Swapping residues in an antibody Fv against endoribonuclease YbeY

The target is endoribonuclease YbeY from an Acidobacteriota bacterium: MSGSSPEYTITGLSIRALISIRPLRKDDPKIHVFNRQRKLVVERAPLLAFARQLSARLSVRSEFAVVLVRDEAMRRYNRRFAGQDKTTDVLSFPAGNDDAGDEGYLGDILISVETAERQRQAELEQELKVLMLHGLLHLLGYDHVVDEGEMEELEAHLKGEFSLS

The starting antibody Fv is: VH: QVQLQQSGGGSVKPGGSLKLSCSASGFSSSTGLASWVRQTPEKRLEWVASMLTPTLIEYPDTVKGRFTISRDTVKNIVYLQMSSLRSEDTAMYYCVREHDDFGYWGQGTTVTVSS VL: DVLLTQTPLSLPVSLGEQASISCRSSQSLYNGDGSNGLEWYLQKPGQSPKLLIYKASNRFSGVPDRFSGSGSGTDFTLKISRVEAEDLGIYYCFQERFLLFTFGGGTKLEIK

Predicted complex (target, then binder):
Amino acid sequence: MSGSSPEYTITGLSIRALISIRPLRKDDPKIHVFNRQRKLVVERAPLLAFARQLSARLSVRSEFAVVLVRDEAMRRYNRRFAGQDKTTDVLSFPAGNDDAGDEGYLGDILISVETAERQRQAELEQELKVLMLHGLLHLLGYDHVVDEGEMEELEAHLKGEFSLS
Amino acid sequence: QVQLQQSGGGSVKPGGSLKLSCSASGFSSSTGLASWVRQTPEKRLEWVASMLTPTLIEYPDTVKGRFTISRDTVKNIVYLQMSSLRSEDTAMYYCVREHDDFGYWGQGTTVTVSS
Amino acid sequence: DVLLTQTPLSLPVSLGEQASISCRSSQSLYNGDGSNGLEWYLQKPGQSPKLLIYKASNRFSGVPDRFSGSGSGTDFTLKISRVEAEDLGIYYCFQERFLLFTFGGGTKLEIK
Repeated sequence: MSGSSPEYTITGLSIRALISIRPLRKDDPKIHVFNRQRKLVVERAPLLAFARQLSARLSVRSEFAVVLVRDEAMRRYNRRFAGQDKTTDVLSFPAGNDDAGDEGYLGDILISVETAERQRQAELEQELKVLMLHGLLHLLGYDHVVDEGEMEELEAHLKGEFSLS
Repeated sequence: QVQLQQSGGGSVKPGGSLKLSCSASGFSSSTGLASWVRQTPEKRLEWVASMLTPTLIEYPDTVKGRFTISRDTVKNIVYLQMSSLRSEDTAMYYCVREHDDFGYWGQGTTVTVSS
Repeated sequence: DVLLTQTPLSLPVSLGEQASISCRSSQSLYNGDGSNGLEWYLQKPGQSPKLLIYKASNRFSGVPDRFSGSGSGTDFTLKISRVEAEDLGIYYCFQERFLLFTFGGGTKLEIK
């Protein structure tokens, strides 16, 4: 993760569920990309396509949303849910109901497009995909603060796989 | 063709509770921004709840803590649970659902709070 | 909190005349992409509000071209070039630029 992004996880799915999932269902998971900012021009379709590819690669069957916001909104939600009155690049909000299994709602990934633009190394779209990847791993229960490097290693591998390095 | 059908209104005494329902048909998705807007007897429109995702829910201070928006994505129904109702909550309540970036309004449901 | 002030509150008009309704916002509704987060709605008697104009100046599908919206930033205007009987009702402006949505107080367009 580039920059000083905070991590915030209230509740989440077990990391072990990720390893054992080999879904045979025909239906795609309900994956949403909502663009709730007009400060910068962003195309939704490539981001949705990436979210679907990433979800398939990680065997995610649960519904989740990626919400593109302005710094103003990010600061408001960061204050509300993490107690930090500042903007950041990405926040993940697990749904908090473990009873949902692999068919329920996984959570929300909020991305500040303005912060992504300030910290990008390449195109804005690539940075947004990097932040989506990071946010989804957090929704799946990865936590590089308390793990033994599993998240960083998986994240680096997936960035290479999707040509995001 | 998109349509919204509302139900659940009525008359209650102050302090009472009601749950409003808004069923959608013709929408390509059961998601997107969902809102409740009320129209007072003076014909003022007041936003009272909005929900984009389970985390992204907003209320004005006038109803915060008393009203709860929720949704059943399987049935494509949006709810407004109202509690601790006051006479000032008397209004025609409209659900508003976003479809292809435009808000579509239900037919309205009357809520009357009086002694 | 964004306050939308509509003027006039009541607008008597003869059929065939032009009508003009103003909406003033306490904060700029201009987006960085060149759009404005302002909409106009008409509520005809006995009906729910219906969208007329979005992004300050774009007519919604099926809205007659006698309706036009203009303005940017804080000052917006809805014009009806030749008022017809089906145009009577209450007009509201609405801002969607900020998270806490707000409406103008309404303008009742009525005969004479």

The site spans target strands bearing Phe34, Val67, Phe93 and Asp108, a helix bearing Arg76, Tyr77 and Arg80, and loops bearing Arg36, Arg38 and Tyr105. Numbering is sequential along each chain. Antibody residues are marked heavy or light, and all others belong to the target.

All structures and effects here come from computation rather than experiment. Each variant is made from and compared with the baseline, the best design so far, and its swaps are kept only if it becomes the new baseline.

What happens on swapping heavy Ile57 to Val in CDR-H2, where the backbone hydrogen-bonds to Arg80?

Result: The swap is predicted to destabilize the complex. The hydrogen bond survives, but the pose shifts and heavy Thr55 leaves Phe81 and Phe93, so the cost may be indirect.

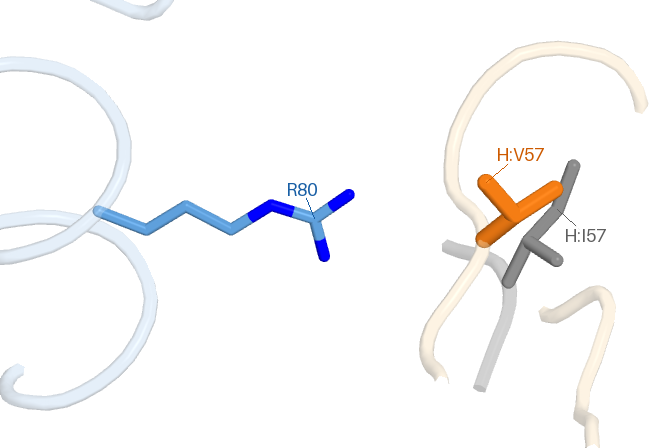
Heavy Ile57 to Val, with the old side chain in gray, the new one in orange and target Arg80 in blue. These views use one predicted model apiece and draw its polar contacts as dashes; the text counts only contacts that most of the models share.

Light Glu96 in CDR-L3 forms a salt bridge with Arg38. What does light Glu96 to Ala do?

Result: Strong destabilization is predicted. Alanine makes no lasting contact, suggesting that this arginine-rich target loop needs an acidic partner here.

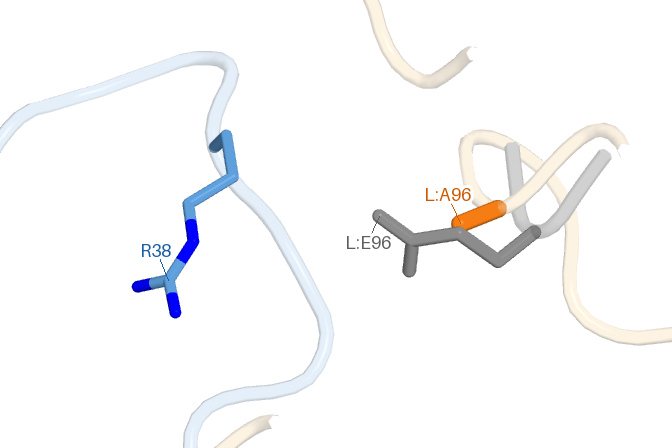
Light Glu96 to Ala, beside target Arg38.

Heavy Thr31 in CDR-H1 rests against His32 and hydrogen-bonds to it. How does heavy Thr31 to Lys fare?

Result: It is predicted to destabilize the complex greatly. Lysine gains salt bridges to Asp28 and Glu63, but the His32 hydrogen bond goes, and heavy Leu52 leaves Phe34 and Arg36. A compact fit may matter more than added charge pairs.

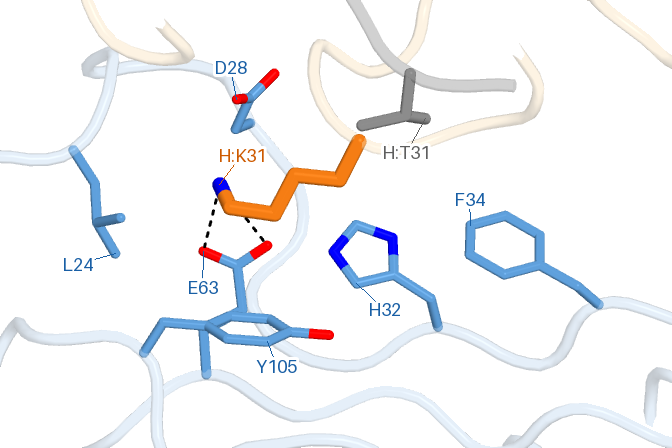
Heavy Thr31 to Lys, among target Asp28, His32, Glu63 and Tyr105.

Heavy Leu52 in CDR-H2 lies against Phe34 and Arg36, and light Leu99 in CDR-L3 against Tyr77. What follows from heavy Leu52 to Phe with light Leu99 to Ala?

Result: The pair is predicted to destabilize the complex strongly. In a shifted pose, the phenylalanine adds contact with Val67, while the alanine loses Tyr77. Either added bulk or lost packing could be responsible.

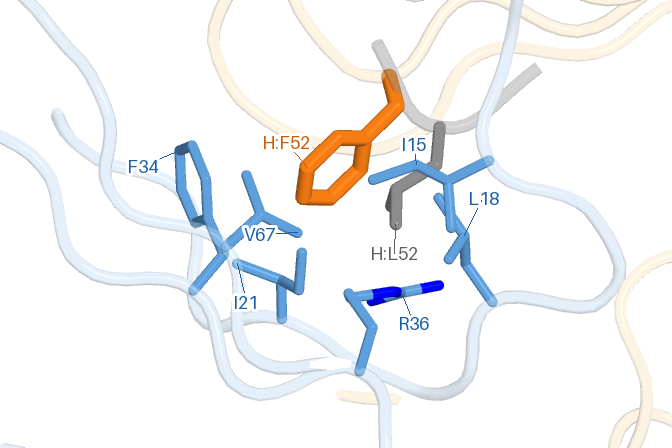
Heavy Leu52 to Phe, near target Phe34, Arg36 and Val67.

Heavy Pro54 in CDR-H2 sits against Tyr105. What is the effect of heavy Pro54 to Val?

Result: This swap is predicted to stabilize the complex, and the variant becomes the baseline. Valine stays on Tyr105, heavy Thr31 gains Glu63 and Tyr105, and heavy Leu56 reaches Phe93, although heavy Leu52 loses Phe34 and Arg36. Removing proline's backbone restraint may let the loop settle while keeping a nonpolar contact.

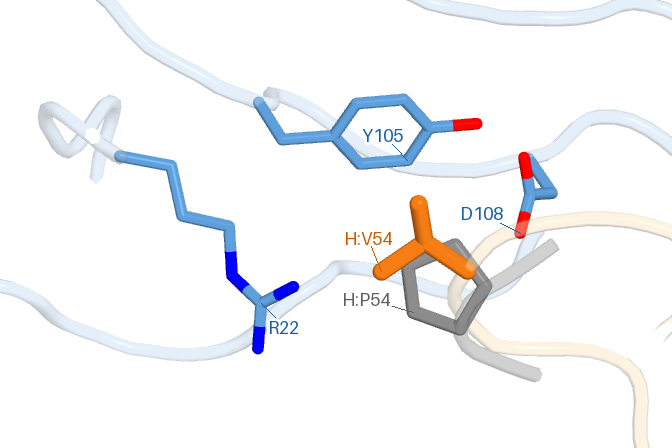
Heavy Pro54 to Val, with target Arg22, Tyr105 and Asp108.

Heavy Gly32 in CDR-H1 only grazes Phe34, as light Asp33 in CDR-L1 does Val41. What about heavy Gly32 to Asn with light Asp33 to Ser?

Result: A large destabilization is predicted. Both contacts remain marginal and explain little, though the pose shifts and heavy Leu33 comes away from Arg36.

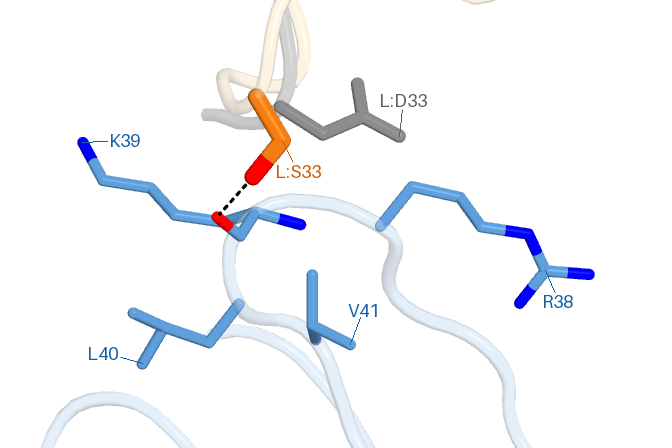
Light Asp33 to Ser, near target Arg38, Lys39 and Val41, with the old binder overlaid on the new pose.

Heavy Leu33 in CDR-H1 leans on Arg36, while light Phe98 in CDR-L3 skims Arg70 and Glu72. What comes of heavy Leu33 to Ile with light Phe98 to Arg?

Result: Together they are predicted to destabilize the complex severely. The isoleucine keeps Arg36, and the new arginine gains a salt bridge to Glu72 and a backbone hydrogen bond to Arg76. These contacts do not explain the outcome, though hydrogen bonds lost elsewhere, to Asp28 and Tyr77, may contribute.

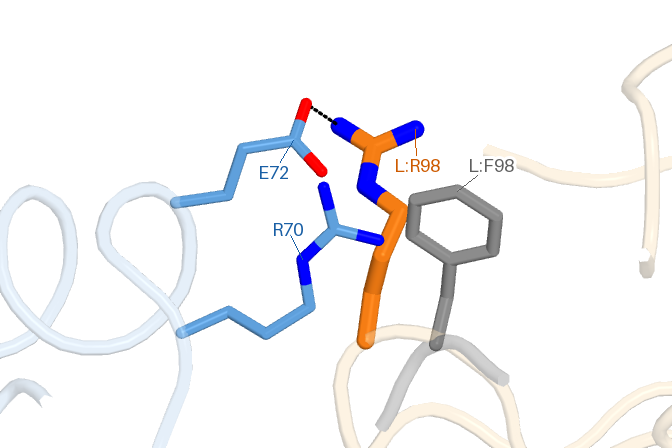
Light Phe98 to Arg, beside target Arg70 and Glu72.

In this baseline, light Leu99 contacts Arg36. How does light Leu99 to Phe compare?

Result: The prediction is a destabilized complex. The ring lies along the helix at Glu72, Ala73, Arg76 and Tyr77, but the Arg36 contact goes, as does the backbone hydrogen bond from light Gly32 to Lys39. Those losses may outweigh the new packing.

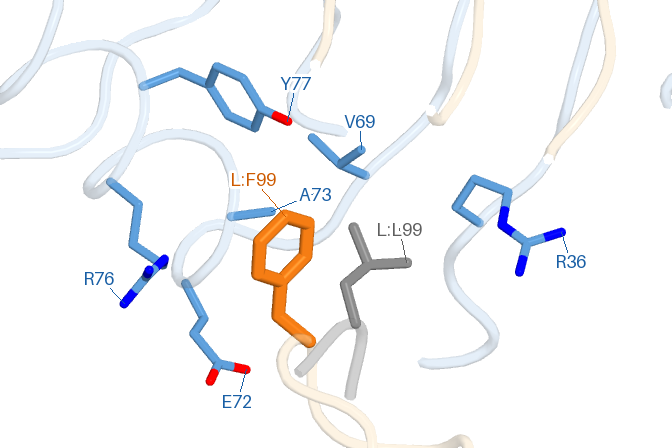
Light Leu99 to Phe, among target Arg36, Glu72, Ala73, Arg76 and Tyr77.

Its CDR-L3 neighbor, light Leu100, rests on Arg76. What if light Leu99 to Phe comes with light Leu100 to Asp?

Result: This variant is predicted to destabilize the complex greatly. The phenylalanine touches Ala73 and Tyr77, while the aspartate finds no steady partner. Since the phenylalanine alone costs less, losing leucine's packing on Arg76 probably adds to the damage.

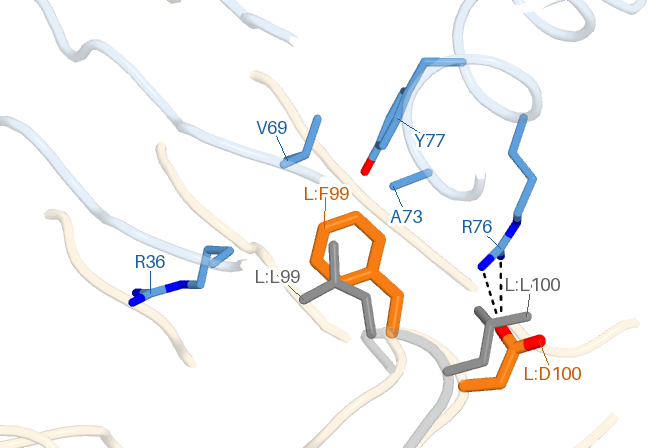
Light Leu99 to Phe and light Leu100 to Asp, with target Arg36, Ala73, Arg76 and Tyr77.

Heavy Thr31 now touches His32 and Tyr105 and hydrogen-bonds to Glu63. What does heavy Thr31 to Gln bring?

Result: Strong destabilization is the predicted effect. Glutamine keeps His32 and Glu63 but loses Tyr105. Taken with the lysine variant, this suggests that long side chains fit poorly here, charged or not.

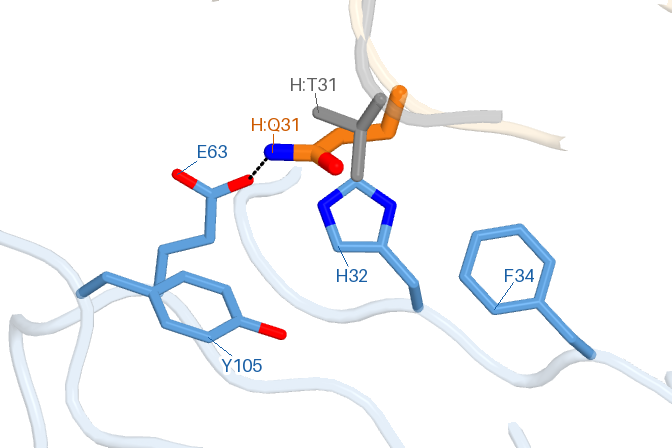
Heavy Thr31 to Gln, near target His32, Glu63 and Tyr105, with the old binder overlaid on the new pose.

Heavy Thr55 in CDR-H2 touches Ala95 and hydrogen-bonds to Asp108, while light Asn31 in CDR-L1 lies against Arg38. How does heavy Thr55 to Ile with light Asn31 to Asp fare?

Result: The pair is predicted to stabilize the complex, and both swaps join the baseline. As the pose shifts, the isoleucine trades hydrogen bonding for packing across Phe93, Ala95, Tyr105, Gly107 and Asp108, and the aspartate adds a salt bridge to Arg38. Heavy Leu52 also settles on Phe34, Arg36 and Val67. Nonpolar burial and charge pairing may both help, but their shares cannot be separated.

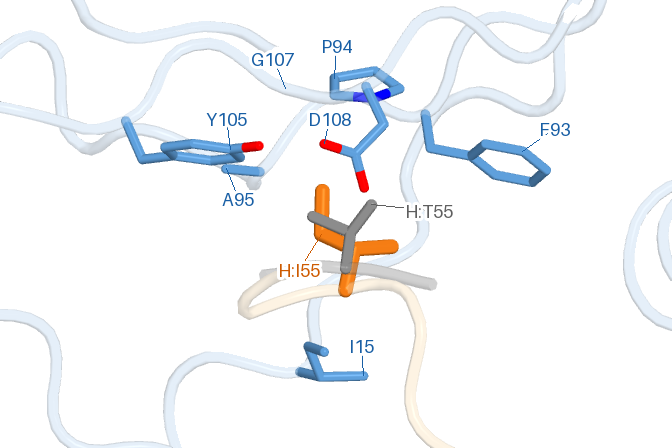
Heavy Thr55 to Ile, among target Phe93, Ala95, Tyr105, Gly107 and Asp108.

Heavy Leu33 now only brushes Arg36, which has become the salt-bridge partner of light Glu96. What happens with heavy Leu33 to Gly and light Glu96 to Asp?

Result: The swaps are predicted to destabilize the complex sharply. The salt bridge disappears, the pose moves, and light Phe98 loses Arg36 and Val67. Aspartate may be too short to reach, though the glycine, still marginal to Arg36, could also loosen its loop.

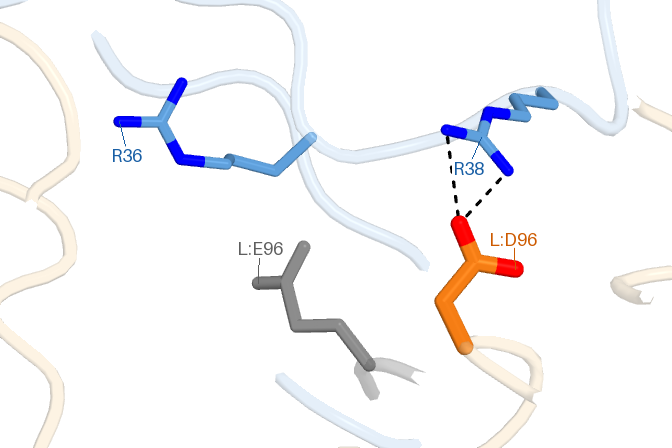
Light Glu96 to Asp, beside target Arg36 and Arg38.

Heavy Ile57 has no lasting target contact in this baseline. What does heavy Ile57 to Phe do?

Result: It is predicted to destabilize the complex. Phenylalanine reaches Leu18 and makes backbone hydrogen bonds to Tyr77 and Arg80, but heavy Leu52 loses Phe34, Arg36 and Val67. As with valine, a shifted pose may disturb packing elsewhere in the loop.

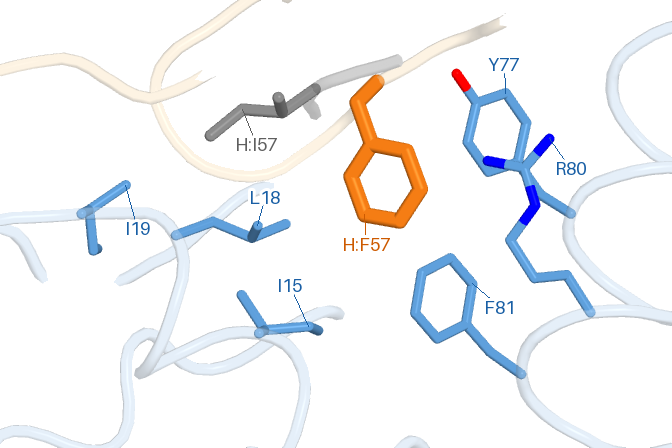
Heavy Ile57 to Phe, near target Leu18, Tyr77 and Arg80.

Heavy Leu56 in CDR-H2 nestles among Val67, Tyr77, Asp108 and Leu110. What is the effect of heavy Leu56 to Lys?

Result: The predicted destabilization is large. Lysine merely grazes Tyr77, the pose changes, and heavy Ile55 loses Ala95, Tyr105 and Gly107. This mostly nonpolar patch probably accommodates a charge poorly, even with Asp108 nearby.

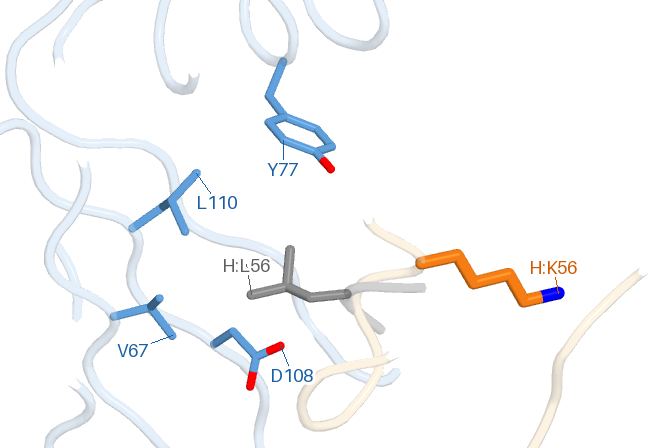
Heavy Leu56 to Lys, with target Val67, Tyr77, Asp108 and Leu110.

Heavy Glu98 in CDR-H3 forms a salt bridge with Arg36, while heavy Ile57 still lacks a steady partner. What follows from heavy Ile57 to Met with heavy Glu98 to Trp?

Result: The combination is predicted to destabilize the complex strongly. The methionine gains a backbone hydrogen bond to Arg80, but the tryptophan scarcely meets Arg36. The lost salt bridge is a plausible cause, although neither swap is tested alone.

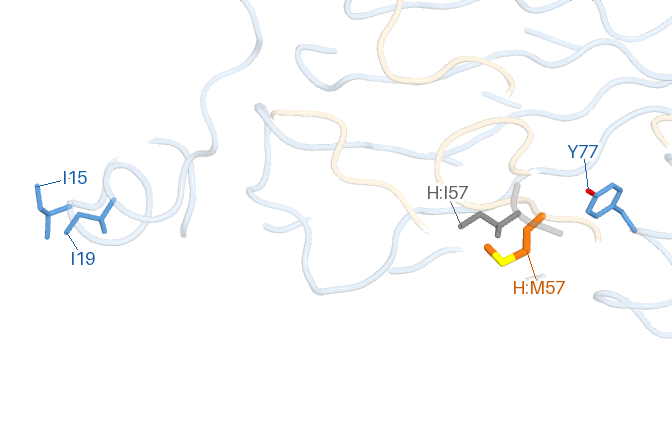
Heavy Ile57 to Met, near target Ile15, Ile19 and Tyr77.

The best design carries heavy Pro54 to Val, heavy Thr55 to Ile and light Asn31 to Asp, which together are predicted to stabilize the complex greatly relative to the start. Its interface is modelled with confidence, and its sequence is: VH: QVQLQQSGGGSVKPGGSLKLSCSASGFSSSTGLASWVRQTPEKRLEWVASMLTVILIEYPDTVKGRFTISRDTVKNIVYLQMSSLRSEDTAMYYCVREHDDFGYWGQGTTVTVSS VL: DVLLTQTPLSLPVSLGEQASISCRSSQSLYDGDGSNGLEWYLQKPGQSPKLLIYKASNRFSGVPDRFSGSGSGTDFTLKISRVEAEDLGIYYCFQERFLLFTFGGGTKLEIK

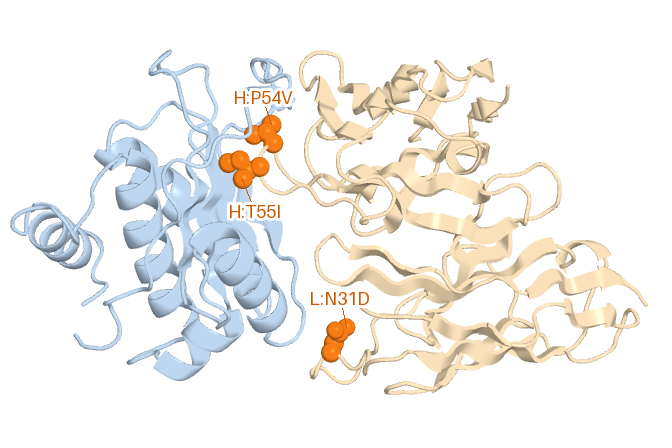
The whole final complex, with the target in pale blue, the binder in pale orange and side chains that differ from the start as orange spheres.

Against this target, the predictions favor a largely nonpolar CDR-H2: heavy Leu52 on Phe34, Arg36 and Val67, heavy Val54 on Tyr105, heavy Ile55 by Phe93 and Ala95, and heavy Leu56 among Val67, Tyr77 and Leu110. Heavy Thr53 supplies a hydrogen bond to Asp108, while aromatic light Phe98 and aliphatic light Leu100 cover the helix.

Around this core, they favor acids that reach the target's arginines: light Asp31 for Arg38, light Glu96 and heavy Glu98 for Arg36, and heavy Glu58 for Arg76 and Arg80. They disfavor lengthening heavy Thr31, putting lysine in place of heavy Leu56, replacing heavy Ile57, enlarging light Leu99 and removing the charge of light Glu96. New contacts at a swapped residue often come with losses elsewhere, so each swap is best judged across the whole modelled interface.